Antibody Side Chains at the Surface of a DUF1850 Protein

The target was a DUF1850 domain-containing protein from Alphaproteobacteria, possibly a single domain of it. Its site combined strands bearing aromatic and aliphatic side chains with loops presenting acidic residues, prolines and two adjacent tyrosines. All structures and binding outcomes described here came from computation, and none was measured.

The target sequence was: MNVCLLAGVLYTLSWTHSVEKVTWEEDWRVSKGRLVLVEARIQGSGAGMEPGEDAVLKNGFWRWRPKIPPLDRLILTQSYYATDYRLCWLGECHAMSDLAPDAPTVELTACP

The starting antibody Fv was: VH: QVQLQQPGAELVKPGASVKLSCKASGYDYPNYYLHWVKQRPGHGLEWIGEIWSFSGKTNYNEKIQKKATLTADKSSSTAFMQLSSLTSEDSAVYYCARIYITIDVYVWGAGTTVTVSS VL: DILLTQSPAILSVSPGERVSFSCRASQSVRVDLHWYQQRTNGSPRLLIKYASISESGIPSRFSGSGSGTDFTLSINSVESEDIANYYCQQDYKPPLTFGSGTKLEIK

A model of the two together, with the target as the first chain:
Amino acid sequence: MNVCLLAGVLYTLSWTHSVEKVTWEEDWRVSKGRLVLVEARIQGSGAGMEPGEDAVLKNGFWRWRPKIPPLDRLILTQSYYATDYRLCWLGECHAMSDLAPDAPTVELTACP
Amino acid sequence: QVQLQQPGAELVKPGASVKLSCKASGYDYPNYYLHWVKQRPGHGLEWIGEIWSFSGKTNYNEKIQKKATLTADKSSSTAFMQLSSLTSEDSAVYYCARIYITIDVYVWGAGTTVTVSS
Amino acid sequence: DILLTQSPAILSVSPGERVSFSCRASQSVRVDLHWYQQRTNGSPRLLIKYASISESGIPSRFSGSGSGTDFTLSINSVESEDIANYYCQQDYKPPLTFGSGTKLEIK
């Protein structure tokens, strides 16, 4: 199942890490037909939970700007590692199961 | 982009311990699981365990006599597996592998060949 | 533990032939089944993830199908570089397990 993301829109992808039950959030946008990670956030309590050297702890979340190349796609599967995927944009949040009913895997790409 | 660096070989005596390293380079994305996998000559692949990068929480294969202790050093992006009380059954190639969540990247090291001999 | 049974142990085919690898799980793993290639003296290389999704850079002649308990990896036109062992692997739940492998030989 494919879901496409529009240029000029900021998307927040969130999910629950199934082992530790912490919330993870990522802001994505489209640039030149590819997906760019803008900011990552992980729910955490402090020392020993730091995701990287530039991370700051604010409002119960570690926040940083990951340095990864633009990607052609994201593959989202509810799995042993991650559950409860949600995609939010323009002030509204949607469960991934509502966006792609009956799909075991969802592929996110830039809209043509 | 992401590469996992493992030493090529370790020669050890029976009864000793060895500490294998797995150093990552490339992405600064911390949402991954690091796995260790054993492959003896003429045998398939056997999962030893995993460590979640963010919390340091480990999960081990309970079907295998516990030989391994997994640790990670976030500041150096290096994971370690210590194998203890080595016997000839522990002679194998040991791989580390990272599975990154959402960005969907799978990376394997080249493996470390451990030889246990007197 | 989820047992993955691969059959046959050895496939011997001529260049250009279509070949299929079978992996059967002892219980449902949904689509959390992945296929690896391992050449002699090489590390495992991911080919297909989540039963049917090709990893980036994998030749289009490789494809995967199945869900639940029965899974297939296919090569629609075998090339000499495809000589390797092929493993299925599940991460539906721990312990993570691998199949025993199928060796592909080219006549």

Heavy- and light-chain residues carry the prefixes H: and L:, target residues carry none, and numbering is sequential along each chain. Each candidate was built from and compared with the baseline, the best design up to that point.

The first candidate had tyrosine in place of H:Pro30, and predicted affinity was about unchanged. The larger ring kept proline's contacts with Trp24 and Trp64, reached Ala40 and Pro66, and hydrogen-bonded to Glu26. Nearby, H:Tyr27 drew away from Ile68 and H:Tyr29 lost its packing against Glu26, perhaps offsetting the gain. The baseline kept proline.

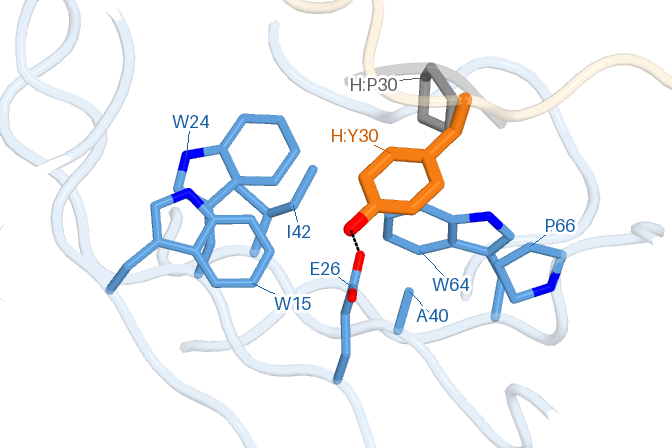
Tyrosine (orange) in place of H:Pro30 (gray), with target residues including Trp24, Glu26 and Trp64 in blue. Dashes in these pictures mark polar contacts in a single prediction; the text follows the consensus of the predictions, so the two can differ.

With tyrosine in place of H:Trp52, predicted affinity rose. Both rings hydrogen-bonded to His17 and lay against His17 and Glu20, but H:Lys57 now formed a salt bridge with Glu20, and H:Thr102 reached Tyr85. The smaller ring may have let its neighbours settle more favorably. This candidate became the baseline.

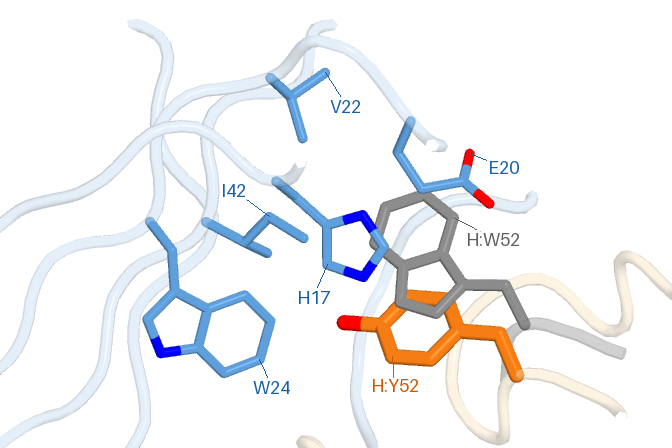
Tyrosine in place of H:Trp52, near His17, Glu20 and Trp24.

Arginine in place of H:Asn31, methionine in place of H:Ser55 and tyrosine in place of L:Asp91 were together predicted to be harmful. Arginine kept the Trp24 contact and added Trp15 and a salt bridge to Glu26, while tyrosine met Tyr81 more fully than aspartate had. Methionine touched Glu20 and Met49 but gave up serine's hydrogen bond to Glu20, and contacts elsewhere with Tyr80, Tyr81 and Tyr85 disappeared. No single edit could be blamed, and all were dropped.

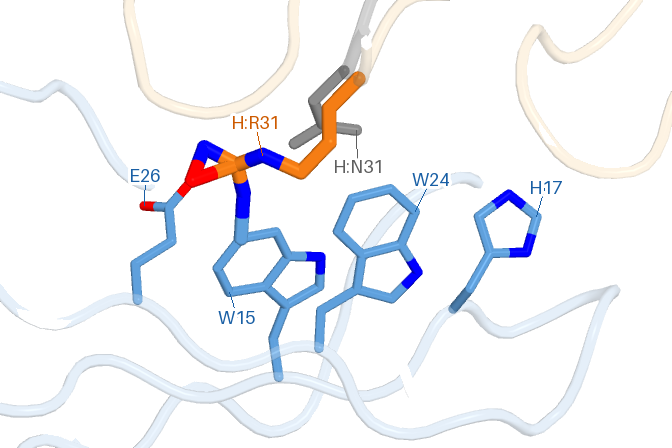
Arginine in place of H:Asn31, near Trp15, Trp24 and Glu26.

The next candidate combined arginine in place of both H:His35 and H:Ser55 with aspartate in place of L:Glu55, and predicted affinity held steady. H:Arg35 hydrogen-bonded to Tyr81, which histidine had only grazed. H:Arg55 reached Met49 and bonded to Glu20 through its backbone, while L:Asp55 remained at the fringe of Arg73. Loss of the H:Lys57 salt bridge may have balanced these additions. The baseline stood.

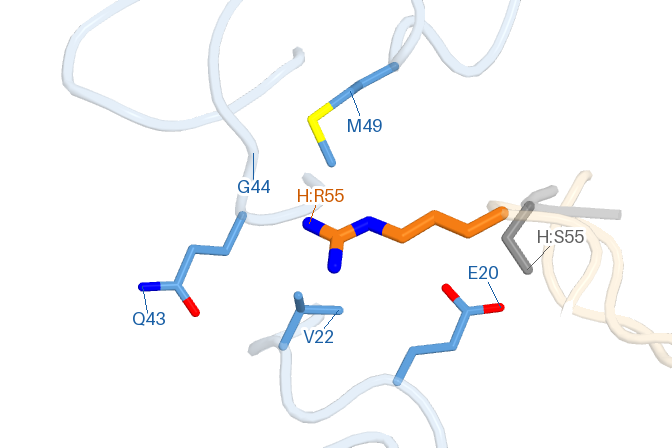
Arginine in place of H:Ser55, near Glu20 and Met49.

Arginine in place of H:Lys57 was predicted to be harmless, though of no clear benefit. It preserved the positive charge and the salt bridge to Glu20, which probably explained the tie, and added a contact with Val19 as a few others lapsed. Lysine stayed in the baseline.

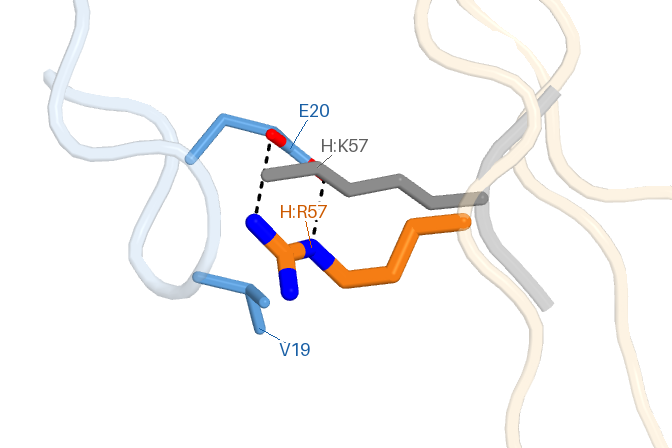
Arginine in place of H:Lys57, beside Val19 and Glu20.

Leucine in place of L:Asp32 left predicted affinity much as it was. Aspartate had only brushed the stretch from Thr77 to Ser79, whereas leucine rested against both ends of it. These small polar residues probably offered little reward to a hydrophobic side chain, and the edit was not kept.

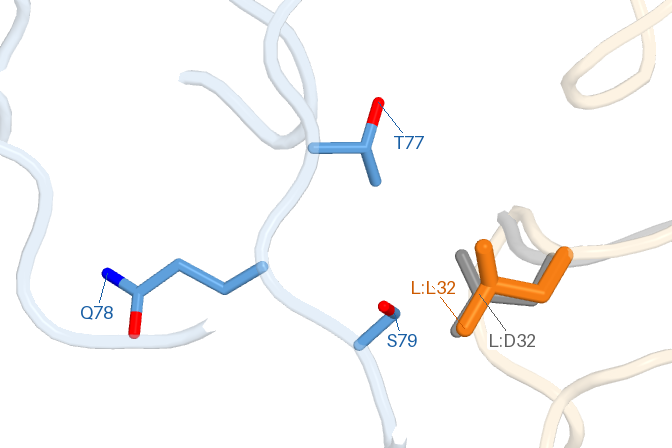
Leucine in place of L:Asp32, facing Thr77, Gln78 and Ser79.

With proline in place of L:Val31, predicted affinity fell. Contact with Pro104 persisted, but the third heavy-chain loop lost contacts with Arg73, Tyr81 and Tyr85. Proline restricts the backbone and lacks an amide hydrogen, so it may have altered how the antibody was seated. Valine was retained.

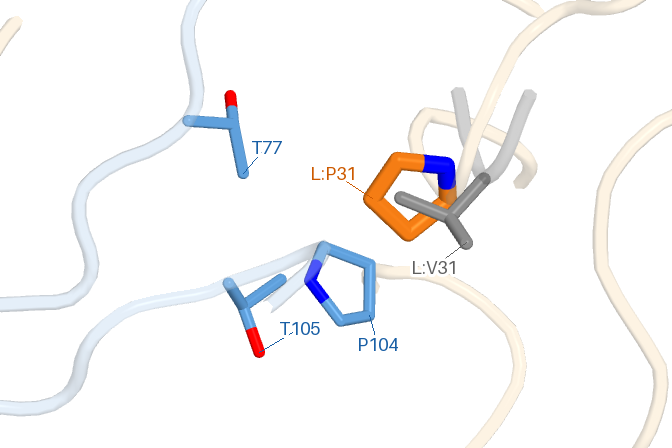
Proline in place of L:Val31, near Thr77, Pro104 and Thr105.

Glutamate in place of H:Thr102 was predicted to be severely harmful. Threonine had nestled among Trp15, Leu76 and Tyr85, with a backbone hydrogen bond to Ile75. The edited antibody could not be placed reliably on the target, so its contacts were unknown. A longer, charged side chain was plausibly hard to bury in this largely nonpolar spot, and the edit was rejected.

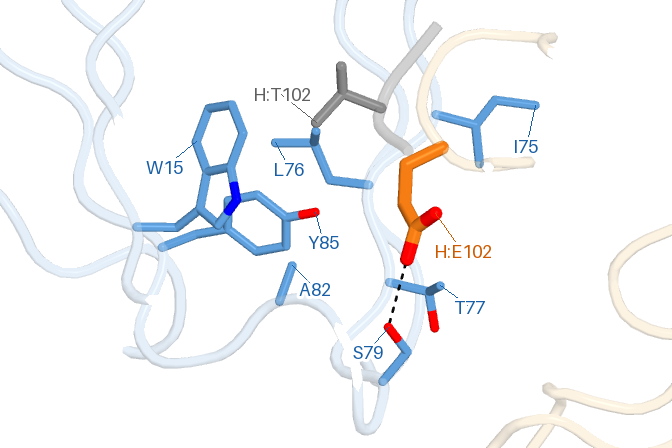
Glutamate in place of H:Thr102, shown with Trp15, Ile75, Leu76 and Tyr85.

Phenylalanine in place of L:Val31 made little difference to predicted affinity and was not adopted. It lay against Pro104 as valine had. Heavy-chain contacts with Tyr81 and Tyr85 lapsed here too, so their loss alone was unlikely to explain the earlier proline penalty. The position seemed to tolerate bulk better than backbone constraint.

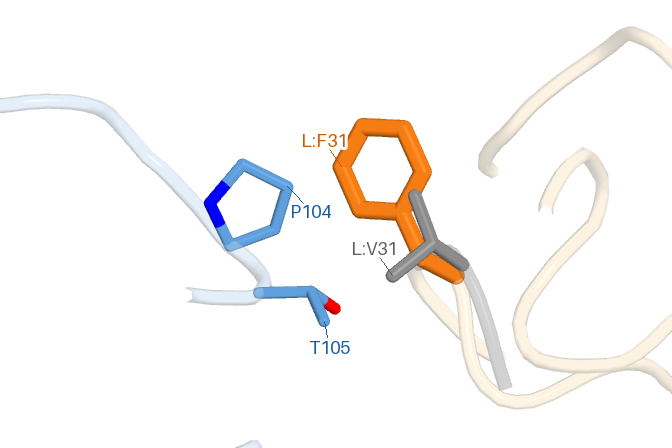
Phenylalanine in place of L:Val31, beside Pro104 and Thr105.

With threonine in place of H:Leu34, leucine in place of H:Phe54 and arginine in place of H:Lys57, predicted affinity increased. Neither residue at H:34 made lasting contact with the target. H:Leu54 kept the nonpolar contacts with Met49 and Pro51 and exchanged Ile42 for Trp24, while H:Arg57 maintained the Glu20 salt bridge. Since arginine alone had been neutral, the other edits probably contributed, although their effects could not be separated. All three entered the baseline.

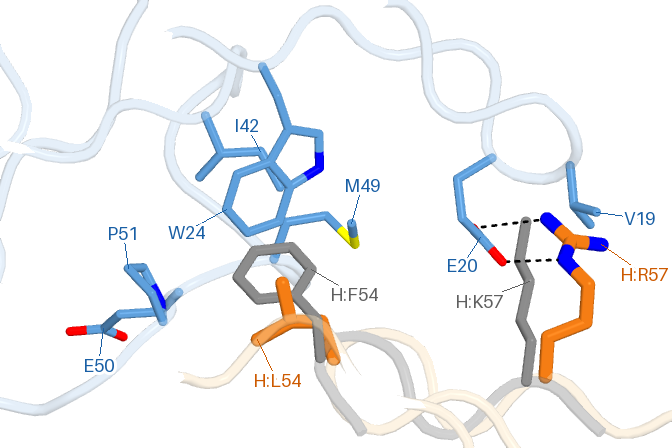
Leucine in place of H:Phe54 and arginine in place of H:Lys57, near Glu20, Trp24, Met49 and Pro51.

Another candidate carried threonine in place of H:Asp28, histidine in place of H:Arg57 and valine in place of H:Ile101, and predicted affinity fell sharply. Threonine added a hydrogen bond to the backbone of Lys67, and valine still touched Tyr81. Histidine, usually uncharged, left Glu20 for Val19. The broken salt bridge was one suspect, but it had lapsed without net cost before, and the other edits could have shared the blame. None was kept.

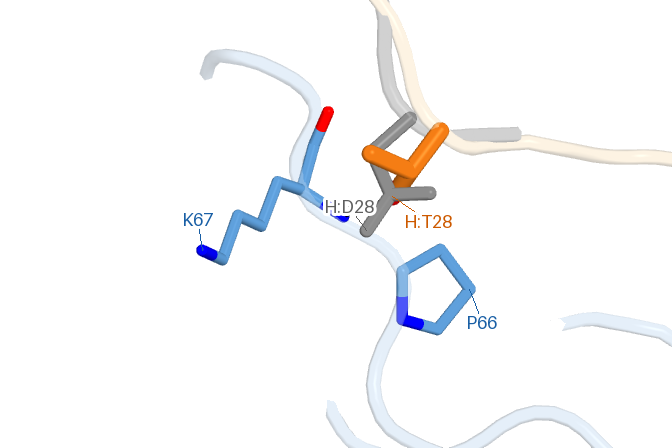
Threonine in place of H:Asp28, beside Pro66 and Lys67.

Valine in place of H:Tyr33 brought a large decrease in predicted affinity. Tyrosine had spanned His17 and Tyr81 and hydrogen-bonded to the histidine, whereas valine reached only Tyr81. H:Tyr52 and H:Arg57 also shifted from Glu20 to Val19, breaking the salt bridge. The ring therefore seemed to organize its neighbours as well as bridge the site, and it was retained.

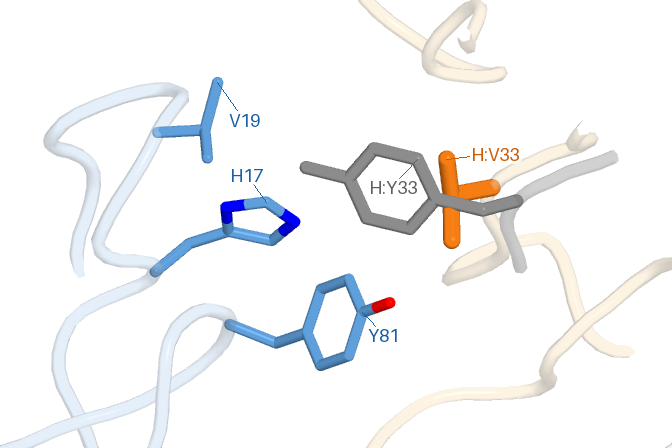
Valine in place of H:Tyr33, near His17, Val19 and Tyr81.

Leucine in place of H:Ile101 was predicted to be helpful. Both isomers leaned on Tyr81, while H:Ile103 gained contact with Ile68 and H:Asn59 lost a hydrogen bond to Tyr80. Moving the side-chain branch away from the backbone may have eased the loop's fit, though the contacts did not establish this. The candidate became the baseline.

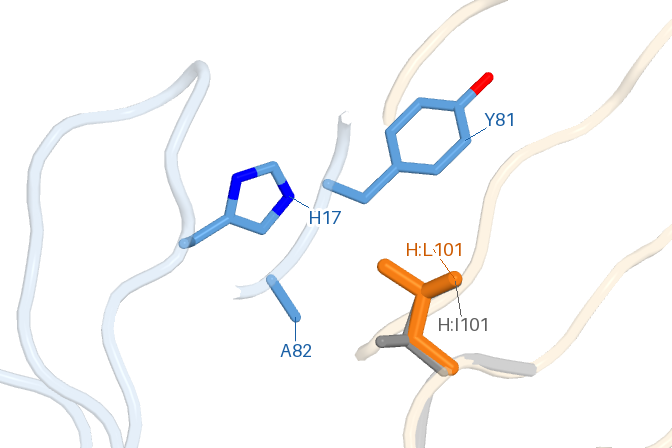
Leucine in place of H:Ile101, near His17, Tyr81 and Ala82.

With methionine in place of L:Arg30, predicted affinity decreased. Arginine had donated a hydrogen bond to the backbone of Gln78, and methionine found no stable partner. The edit removed both that bond and a positive charge, either of which might have mattered, and it was discarded.

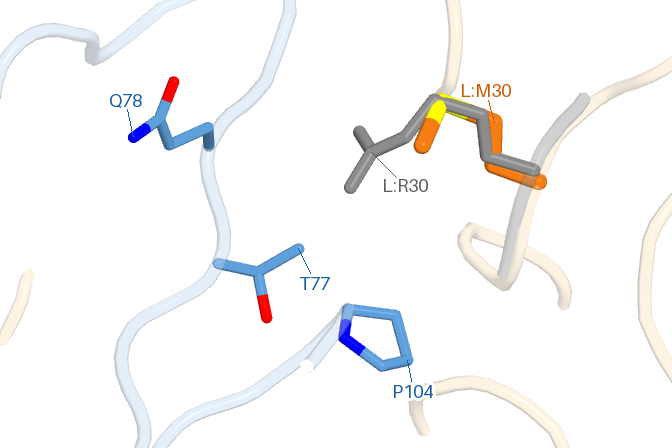
Methionine in place of L:Arg30, shown with Thr77, Gln78 and Pro104.

Asparagine in place of L:Asp91 was predicted to be harmless, leaving affinity about level. Aspartate had no persistent target contact and asparagine only skimmed Tyr81, suggesting that this charge contributed little. The baseline was unchanged.

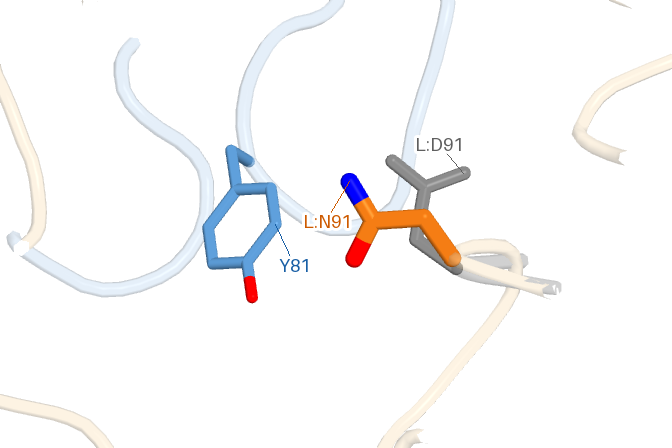
Asparagine in place of L:Asp91, near Tyr81.

Lysine in place of L:Arg30 left predicted affinity about the same and was not adopted. Like methionine, it lost the bond to Gln78 and made no lasting contact, yet it carried no comparable penalty. Positive charge thus appeared to matter more here than that particular hydrogen bond.

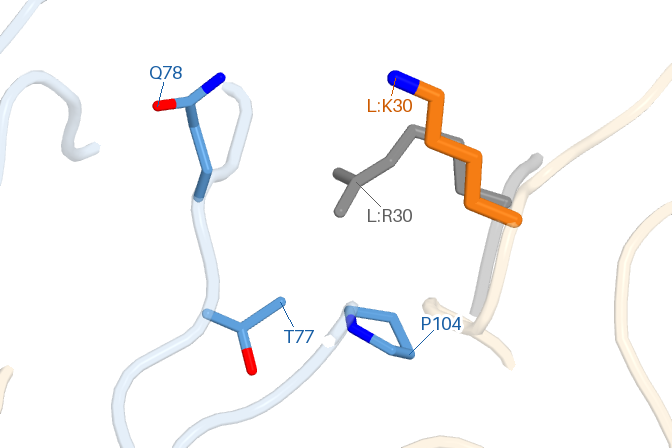
Lysine in place of L:Arg30, shown with Thr77, Gln78 and Pro104.

The best design carried H:Thr34, H:Tyr52, H:Leu54, H:Arg57 and H:Leu101, with the light chain unaltered. Its predicted affinity was far above that of the starting antibody, and its interface was modelled with confidence.

Its sequence was: VH: QVQLQQPGAELVKPGASVKLSCKASGYDYPNYYTHWVKQRPGHGLEWIGEIYSLSGRTNYNEKIQKKATLTADKSSSTAFMQLSSLTSEDSAVYYCARIYLTIDVYVWGAGTTVTVSS VL: DILLTQSPAILSVSPGERVSFSCRASQSVRVDLHWYQQRTNGSPRLLIKYASISESGIPSRFSGSGSGTDFTLSINSVESEDIANYYCQQDYKPPLTFGSGTKLEIK

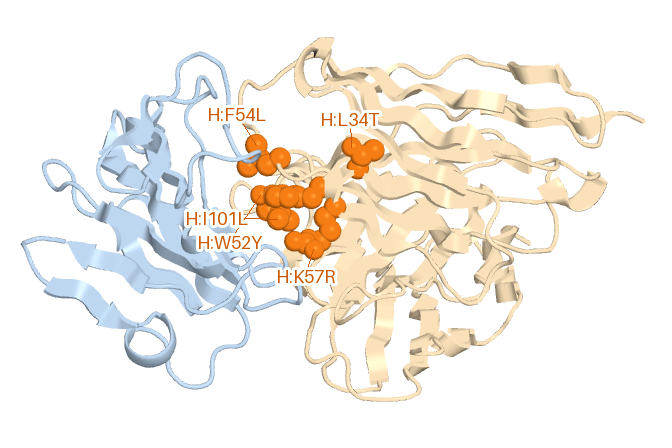
The whole final complex, with the target in pale blue, the antibody in pale orange and the side chains that differ from the start as orange spheres.

The predictions favored an interface carried mainly by the heavy chain. Around His17, Glu20 and Tyr81, they favored tyrosine at H:33, tyrosine over tryptophan at H:52, and lysine or arginine at H:57. In the third heavy-chain loop, they favored leucine at H:101 against Tyr81 and the small, uncharged threonine at H:102 beside Trp15, with H:Ile103 covering Trp28, Ile68 and Leu71. Leucine at H:54 suited the patch formed by Trp24, Met49 and Pro51, though it was tested only alongside H:Thr34 and H:Arg57. On the light chain, a positive residue at L:30 was preferred. The edits to avoid were those that put an acid at H:102, removed the ring at H:33, introduced proline at L:31 or neutralized L:30. Larger side chains that simply reached more of the target brought no predicted gain.